A minibinder against a Streptomyces nucleic acid-binding protein

The binder covers a mostly helical surface of its target, a nucleic acid-binding protein from Streptomyces. Side-by-side helices present a mix of charged and nonpolar side chains, and loops bearing tryptophans lie at one end. The binder is a 67-residue chain with three helices.

Target sequence: MATTYDFPSDLLAGQEELHQVRAELTALLKRLPWSVEPLDGFSDDNGWRKVERPASPGWSADEQAEVEKLRQRERELAVFVSTHRYWSEITGADQVSARSELKRAHETPPAGTPPRDA

Starting binder sequence: QYSRKTFEKEKKTFKEIVKELEKKGFKNKEFLENAKKEFEEFLKKEEKKEPEKAVEKIQKLKSKYFG

This is the structural model for those sequences.
């Protein structure tokens, strides 16, 4: 095992799922109408100013439930990662570096090569 | 584009994570206080701006502190 930090596998898996849940939530929110509530469109052009707002069909109950399910899972994973006992094994100075490394572990796949020897 | 209701729910999520960490006795109190301080400063600066930008910023803030 040749890494700077030897993260437990459950911590790595939790962080990876957290990234995936956040990406899924962001994509869903961008796909859904701008307003959760149904709203009529509005347009007023008085020759000096044009004010427009598109109609929104709102979110269905299923869409609202899906968003809330993702938010609940995000909260659960964020707490799990943040409170993992691994962090009690890390000193204050190394803790900032280790948390950054964990976050990046899933964004940059582990190299197939061992770390450089000094 | 995000609604104000979406922004309010994102704020609630951040606050709930902080609350749960405090309940569990999160040991690094300075880390948590820094997160709360940055969140409060974000609210002062971004609450007056359009919700779309505010939602994206709070999502990044959650990632910065809570993975």

At the start, the binder's first helix runs along the target's E68, R71, R75, A78 and V79. Its N-terminus lies near the target's L29 and W34, and its C-terminus near the target's Q15 and R22. Each design carries one or more mutations and is compared with the parent, meaning the best design so far. All structures and effects on binding described here are predictions, not measurements, and may be mistaken.

The first design carries Q1S, which is computed to be neutral. Both glutamine and serine at the tip of the binder only graze the target's W34, so there is probably little to gain or lose by exchanging them. The starting design remains the parent.

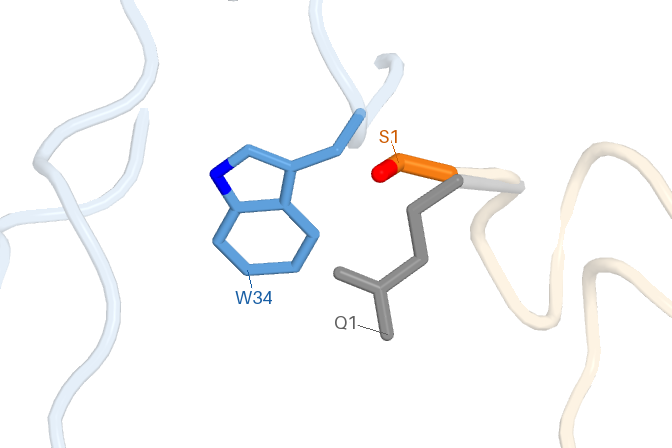
Q1S beside the target's W34, with the old side chain in gray, the new one in orange and target residues in blue. These views use one predicted model apiece and draw its polar contacts as dashes; some don't hold up in repeat predictions, and the text doesn't count them.

F66L, in the binder's C-terminal loop, is strongly favored by the calculation. The phenylalanine makes only glancing contact with the target's L18, R22, A78 and S82. With leucine, the backbone at this position hydrogen-bonds to the target's R22, although binder T13 loses its contact with the target's R75. A smaller, more flexible side chain may let the tail settle where its backbone can reach the arginine. F66L is carried forward.

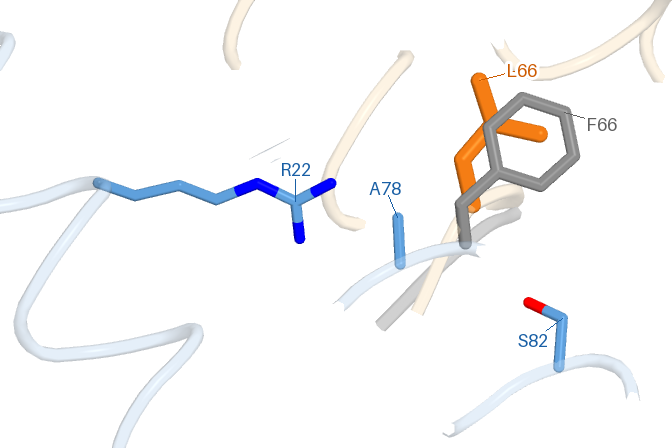
F66L with the target's R22, A78 and S82.

Together, Y2L, E20L and K64I are computed to be highly unfavorable. Binder position 2 moves from the target's L29 to W34. In the first helix, L20 rests against the target's V79 as the glutamate does, and in the third, I64 keeps the backbone hydrogen bond to the target's K103. Binder K62 also comes near the like charge of the target's R22. No single mutation can be blamed, and all three are dropped.

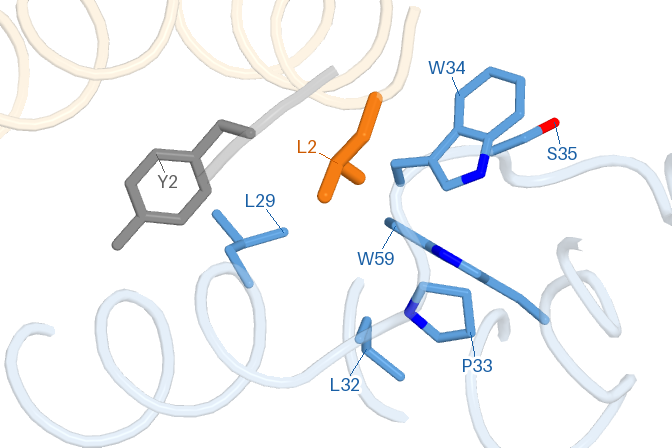
Y2L with the target's L29, W59 and L32 through S35, the old binder overlaid on the new pose.

Another combination, K5A, K24N and S63D, is computed to be favorable. At the start of the first helix, K5 touches the target's V36 and forms a salt bridge with E37. Alanine instead lies against the target's S35 and W59 and makes a backbone-to-backbone hydrogen bond with W34. At the far end of that helix, N24 only brushes the target's V79 and T83, where the lysine makes fuller contact. In the third helix, D63 keeps the serine's backbone bond to the target's K103 and adds a salt bridge with R22.

Elsewhere, binder Y2 reaches the target's K30, binder K9 meets the target's W59 and nears R71, and binder E10 loses its salt bridge to that arginine. The closer approach to the loop and the new charge pair are both plausible gains, but their shares cannot be separated. All three mutations enter the parent.

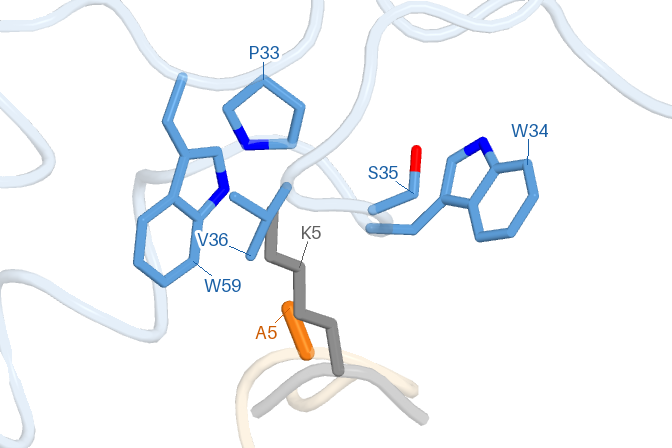
K5A with the target's P33 through V36 and W59, the old binder overlaid on the new pose.

The calculation disfavors F26Y, in the loop after the binder's first helix. Either ring sits against the target's S82, so the contacts do not explain the loss. The added hydroxyl may be awkward to accommodate there.

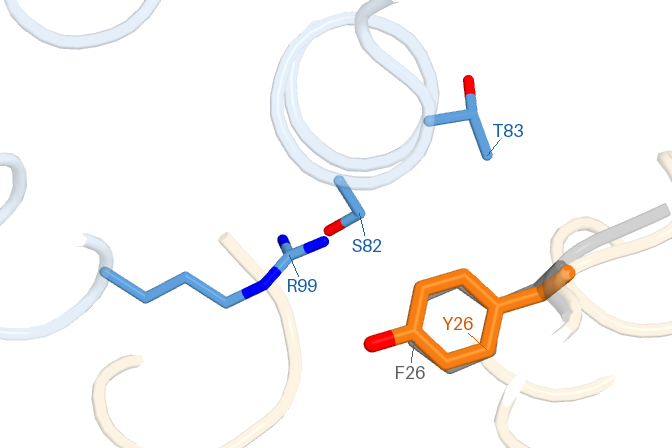
F26Y with the target's S82, T83 and R99.

K64E, in the third helix, is computed to be unfavorable. An acid near the target's K103 might seem attractive, but the hydrogen bond here comes from the binder's backbone, and glutamate keeps it without adding a salt bridge. Binder K9, far along the chain, loses its packing against the target's R71. Why the charge reversal hurts is unclear.

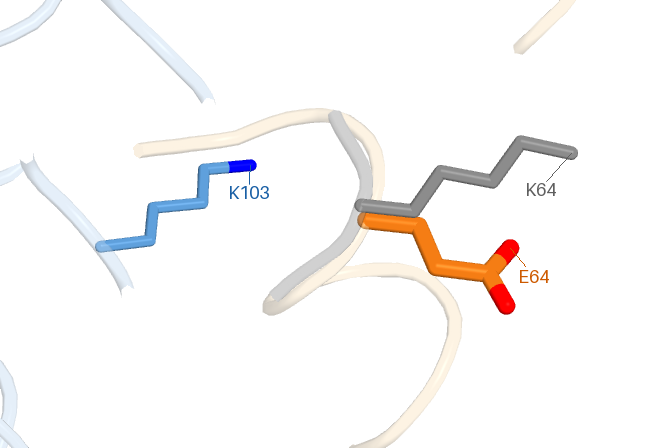
K64E beside the target's K103.

E16S is disfavored by the calculation. From the middle of the first helix, the glutamate forms salt bridges with the target's R71 and R75 and lies along R75. Serine is short and uncharged, and hardly reaches R75. Binder E10 regains its bridge to R71, but binder A5 loses its hold on the target's W34 and S35. Removing the acid between these arginines is the likeliest cost.

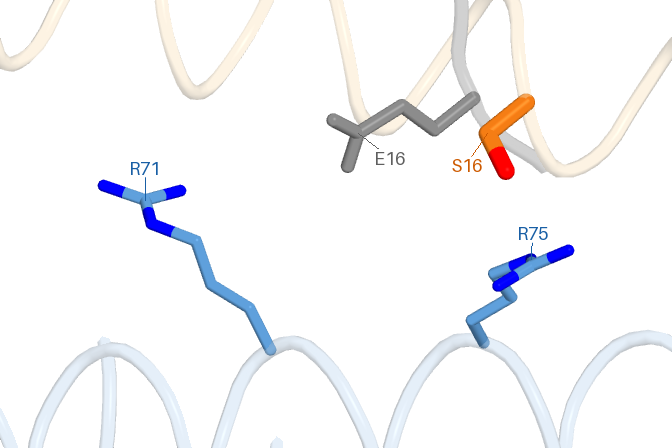
E16S with the target's R71 and R75.

For K12R, one turn earlier in the same helix, the computed effect is unfavorable. The lysine sits near the positive charge of the target's R71 but also packs against that side chain. Arginine keeps the close like charge and gives up the packing, which suggests that the repulsion remains without its compensation.

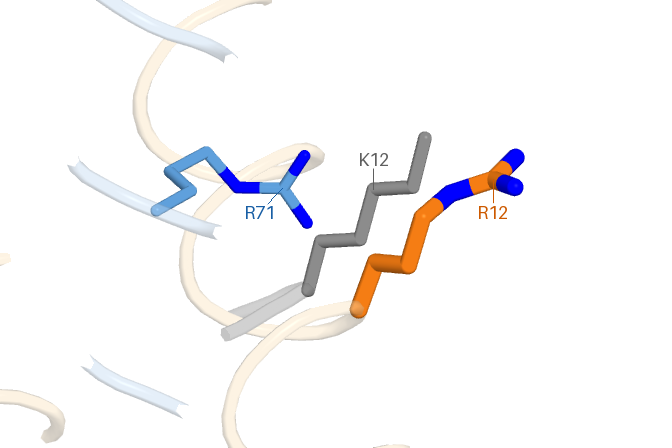
K12R beside the target's R71.

K62Q, in the third helix, is strongly disfavored by the calculation. The lysine lies against the target's E74 and forms a salt bridge with it, despite being close to the target's R22. With glutamine, the binder cannot be placed on the target with confidence, so there are no new contacts to interpret. The salt bridge appears to be worth much more than relief from the neighboring positive charge.

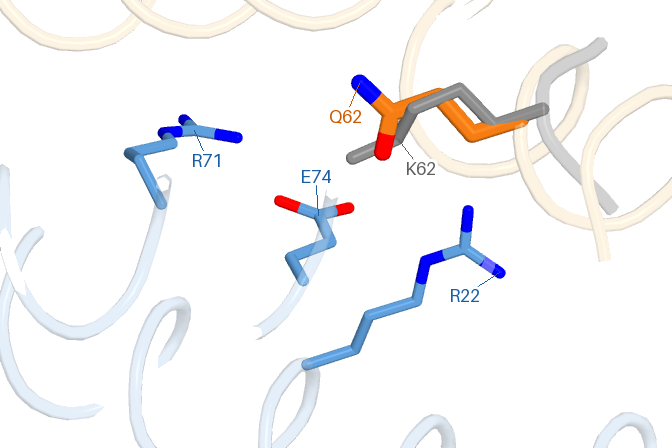
K62Q with the target's R22, R71 and E74.

The calculation favors T6A, near the start of the first helix. Threonine and alanine both touch the target's L29, and with alanine, binder E10 also reaches L29, while coming near the like charge of the target's E74. Alanine suits a helix better than the beta-branched threonine and offers the leucine no polar hydroxyl, either of which could help. The design with T6A becomes the parent.

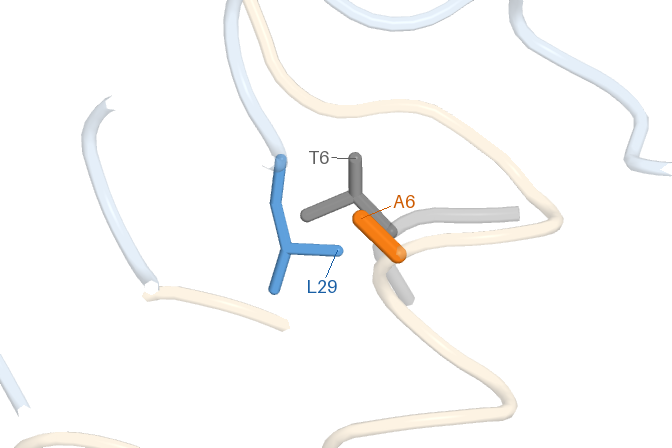
T6A beside the target's L29.

A5F is computed to be very unfavorable. The ring touches the target's W34, S35, V36 and W59, and binder Y2 gains contact with the target's L29, yet the alanine's backbone hydrogen bond to W34 is gone. The bulky side chain probably holds the binder's main chain away from the loop, and wider contact does not make up for it.

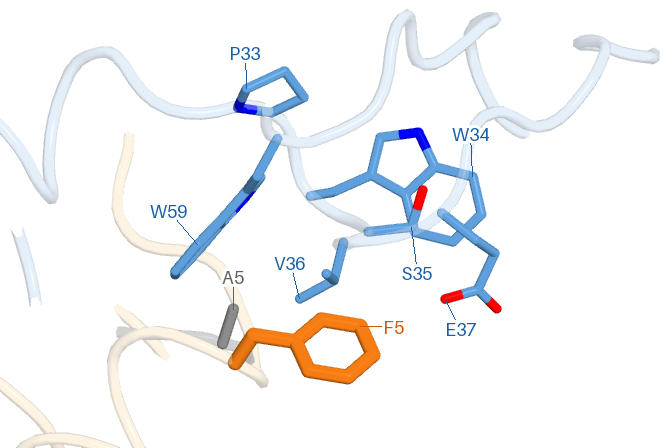
A5F with the target's P33 through E37 and W59.

At the same position, A5S is also heavily disfavored by the calculation. Serine loses the backbone bond to the target's W34 and the contacts with S35 and W59, leaving only a faint touch on V36. Binder R4 comes away from W34, and binder K9 from the target's V67. Small size is evidently not enough. Taken with phenylalanine, this suggests that the site suits a side chain both small and nonpolar.

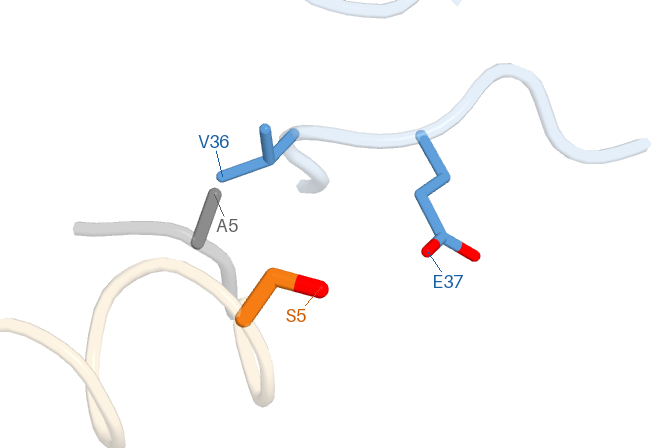
A5S with the target's V36 and E37, the old binder overlaid on the new pose.

T13H, in the middle of the first helix, is computed to be strongly unfavorable. The threonine hydrogen-bonds to the target's R71, whereas histidine leans against R71 and bonds to E74 instead. The whole binder shifts. Its E10 and V55 gain contacts with the target's R71 and L29, respectively, but its Y2 leaves the target's T26 and K30, and its R4 leaves W34. The ring may be too large to fit without unseating the N-terminal end.

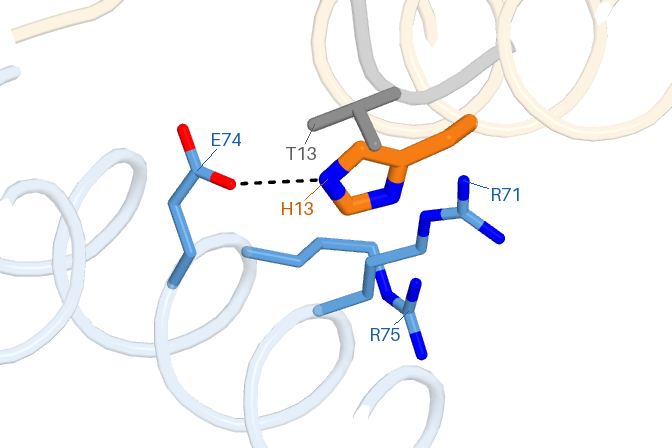
T13H with the target's R71, E74 and R75.

S3V, in the N-terminal loop, is neither favored nor disfavored by the calculation. Valine makes lighter contact with the target's W34 than serine does. Binder Y2 moves from the target's T26 and K30 to R53 and P54, and hydrogen-bonds to the backbone of the target's E52. This end of the binder seems to have alternative resting places of similar worth. The parent keeps serine.

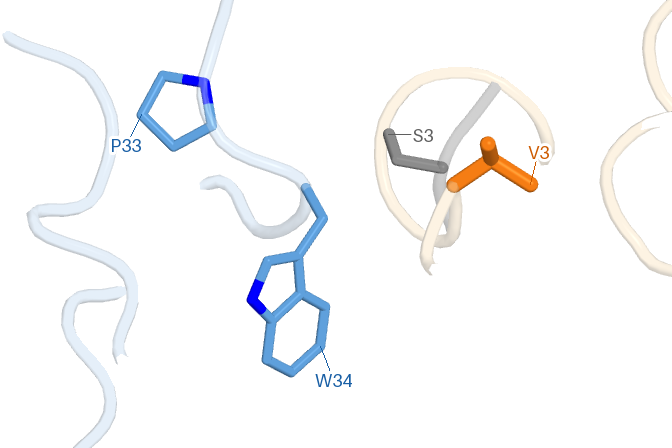
S3V with the target's P33 and W34.

With E16D, the computed outcome is essentially unchanged. The shorter acid retains the salt bridge to the target's R71 but loses both the bridge and the packing with R75. Since serine is disfavored here and aspartate is tolerated, negative charge seems to matter more than length. Glutamate stays in the parent.

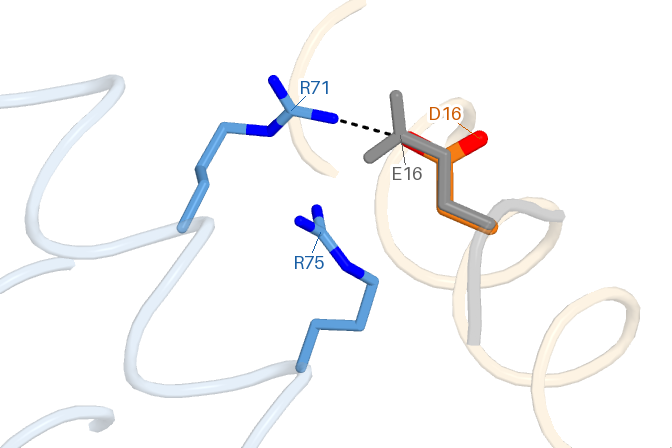
E16D with the target's R71 and R75.

F26S is computed to be unfavorable. The phenylalanine's contact with the target's S82 disappears, and serine finds no lasting partner on the target. Binder D63 also loses its salt bridge with the target's R22. As tyrosine is disfavored too, a large and wholly nonpolar side chain may be what supports this end of the interface.

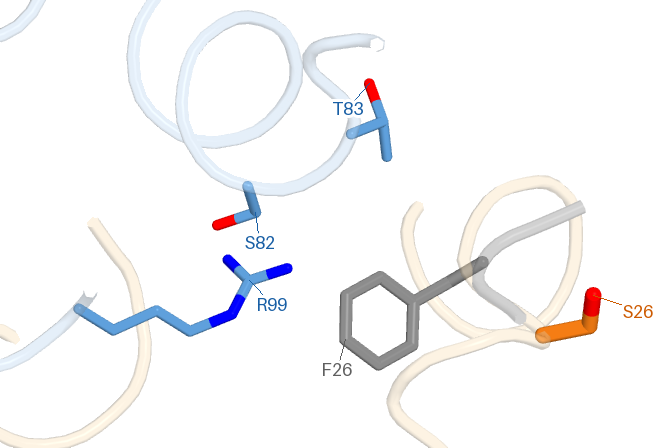
F26S with the target's S82, T83 and R99.

A6M is computed to make no real difference. Methionine extends the alanine's contact with the target's L29 to T26 and K30, and binder R4 gains a backbone hydrogen bond with the target's W34. Meanwhile, binder Y2 loses T26 and K30, and binder E10 loses L29, so methionine appears largely to take over its neighbors' contacts. Because a long side chain is tolerated, alanine's advantage over threonine probably lies in its helix preference or nonpolar character. The parent keeps alanine.

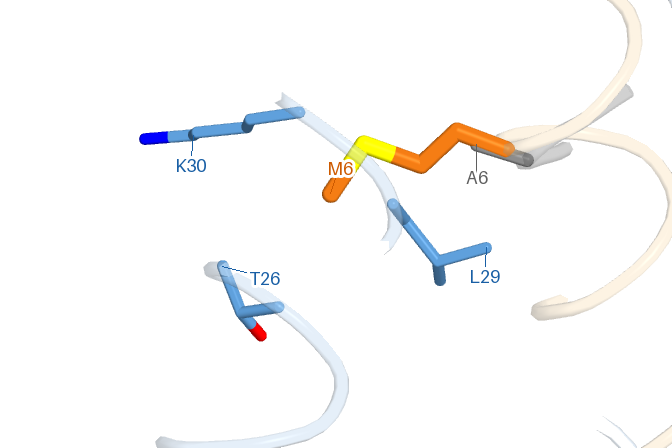
A6M with the target's T26, L29 and K30.

The best design overall carries K5A, T6A, K24N, S63D and F66L. The calculation favors it by a wide margin over the starting design, and its interface is predicted with confidence.

Final binder sequence: QYSRAAFEKEKKTFKEIVKELEKNGFKNKEFLENAKKEFEEFLKKEEKKEPEKAVEKIQKLKDKYLG

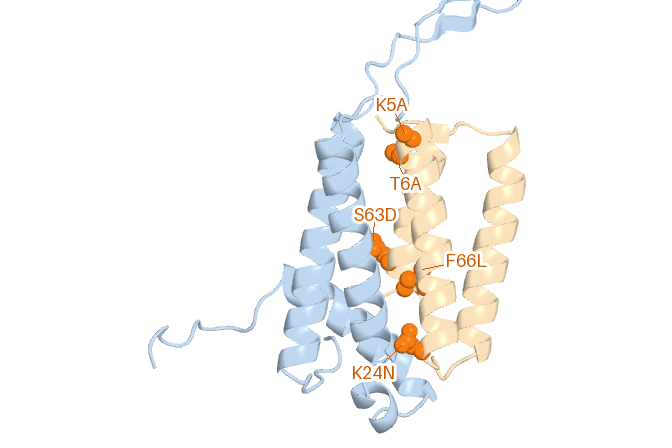
The final complex, with the target in pale blue, the binder in pale orange and the side chains that differ from the start as orange spheres.

For this target, the predictions favor a binder whose backbone comes close to the loop around the target's W34, with alanine at binder position 5. Position 6, against the target's L29, does well with a nonpolar helix former, either alanine or methionine. Along the target's charged helix, they favor an acid at binder position 16 to meet R71, a compact hydrogen-bonding threonine at 13, lysine over arginine at 12, and especially lysine at 62 to pair with the target's E74.

Farther along, binder I17 and L21 cover the stretch around the target's A78 and V79, though neither is varied, and phenylalanine is preferred at binder position 26 against the target's S82. Near the target's R22, the predictions favor leucine over phenylalanine at binder position 66. Aspartate at 63 pairs with that arginine, but its benefit is seen only alongside other mutations.

Binder positions 1 and 3 tolerate the changes tried. The predictions argue against an aromatic ring or a hydroxyl at position 5, histidine at 13, tyrosine or serine at 26, glutamate at 64, and loss of the charge at 16 or 62.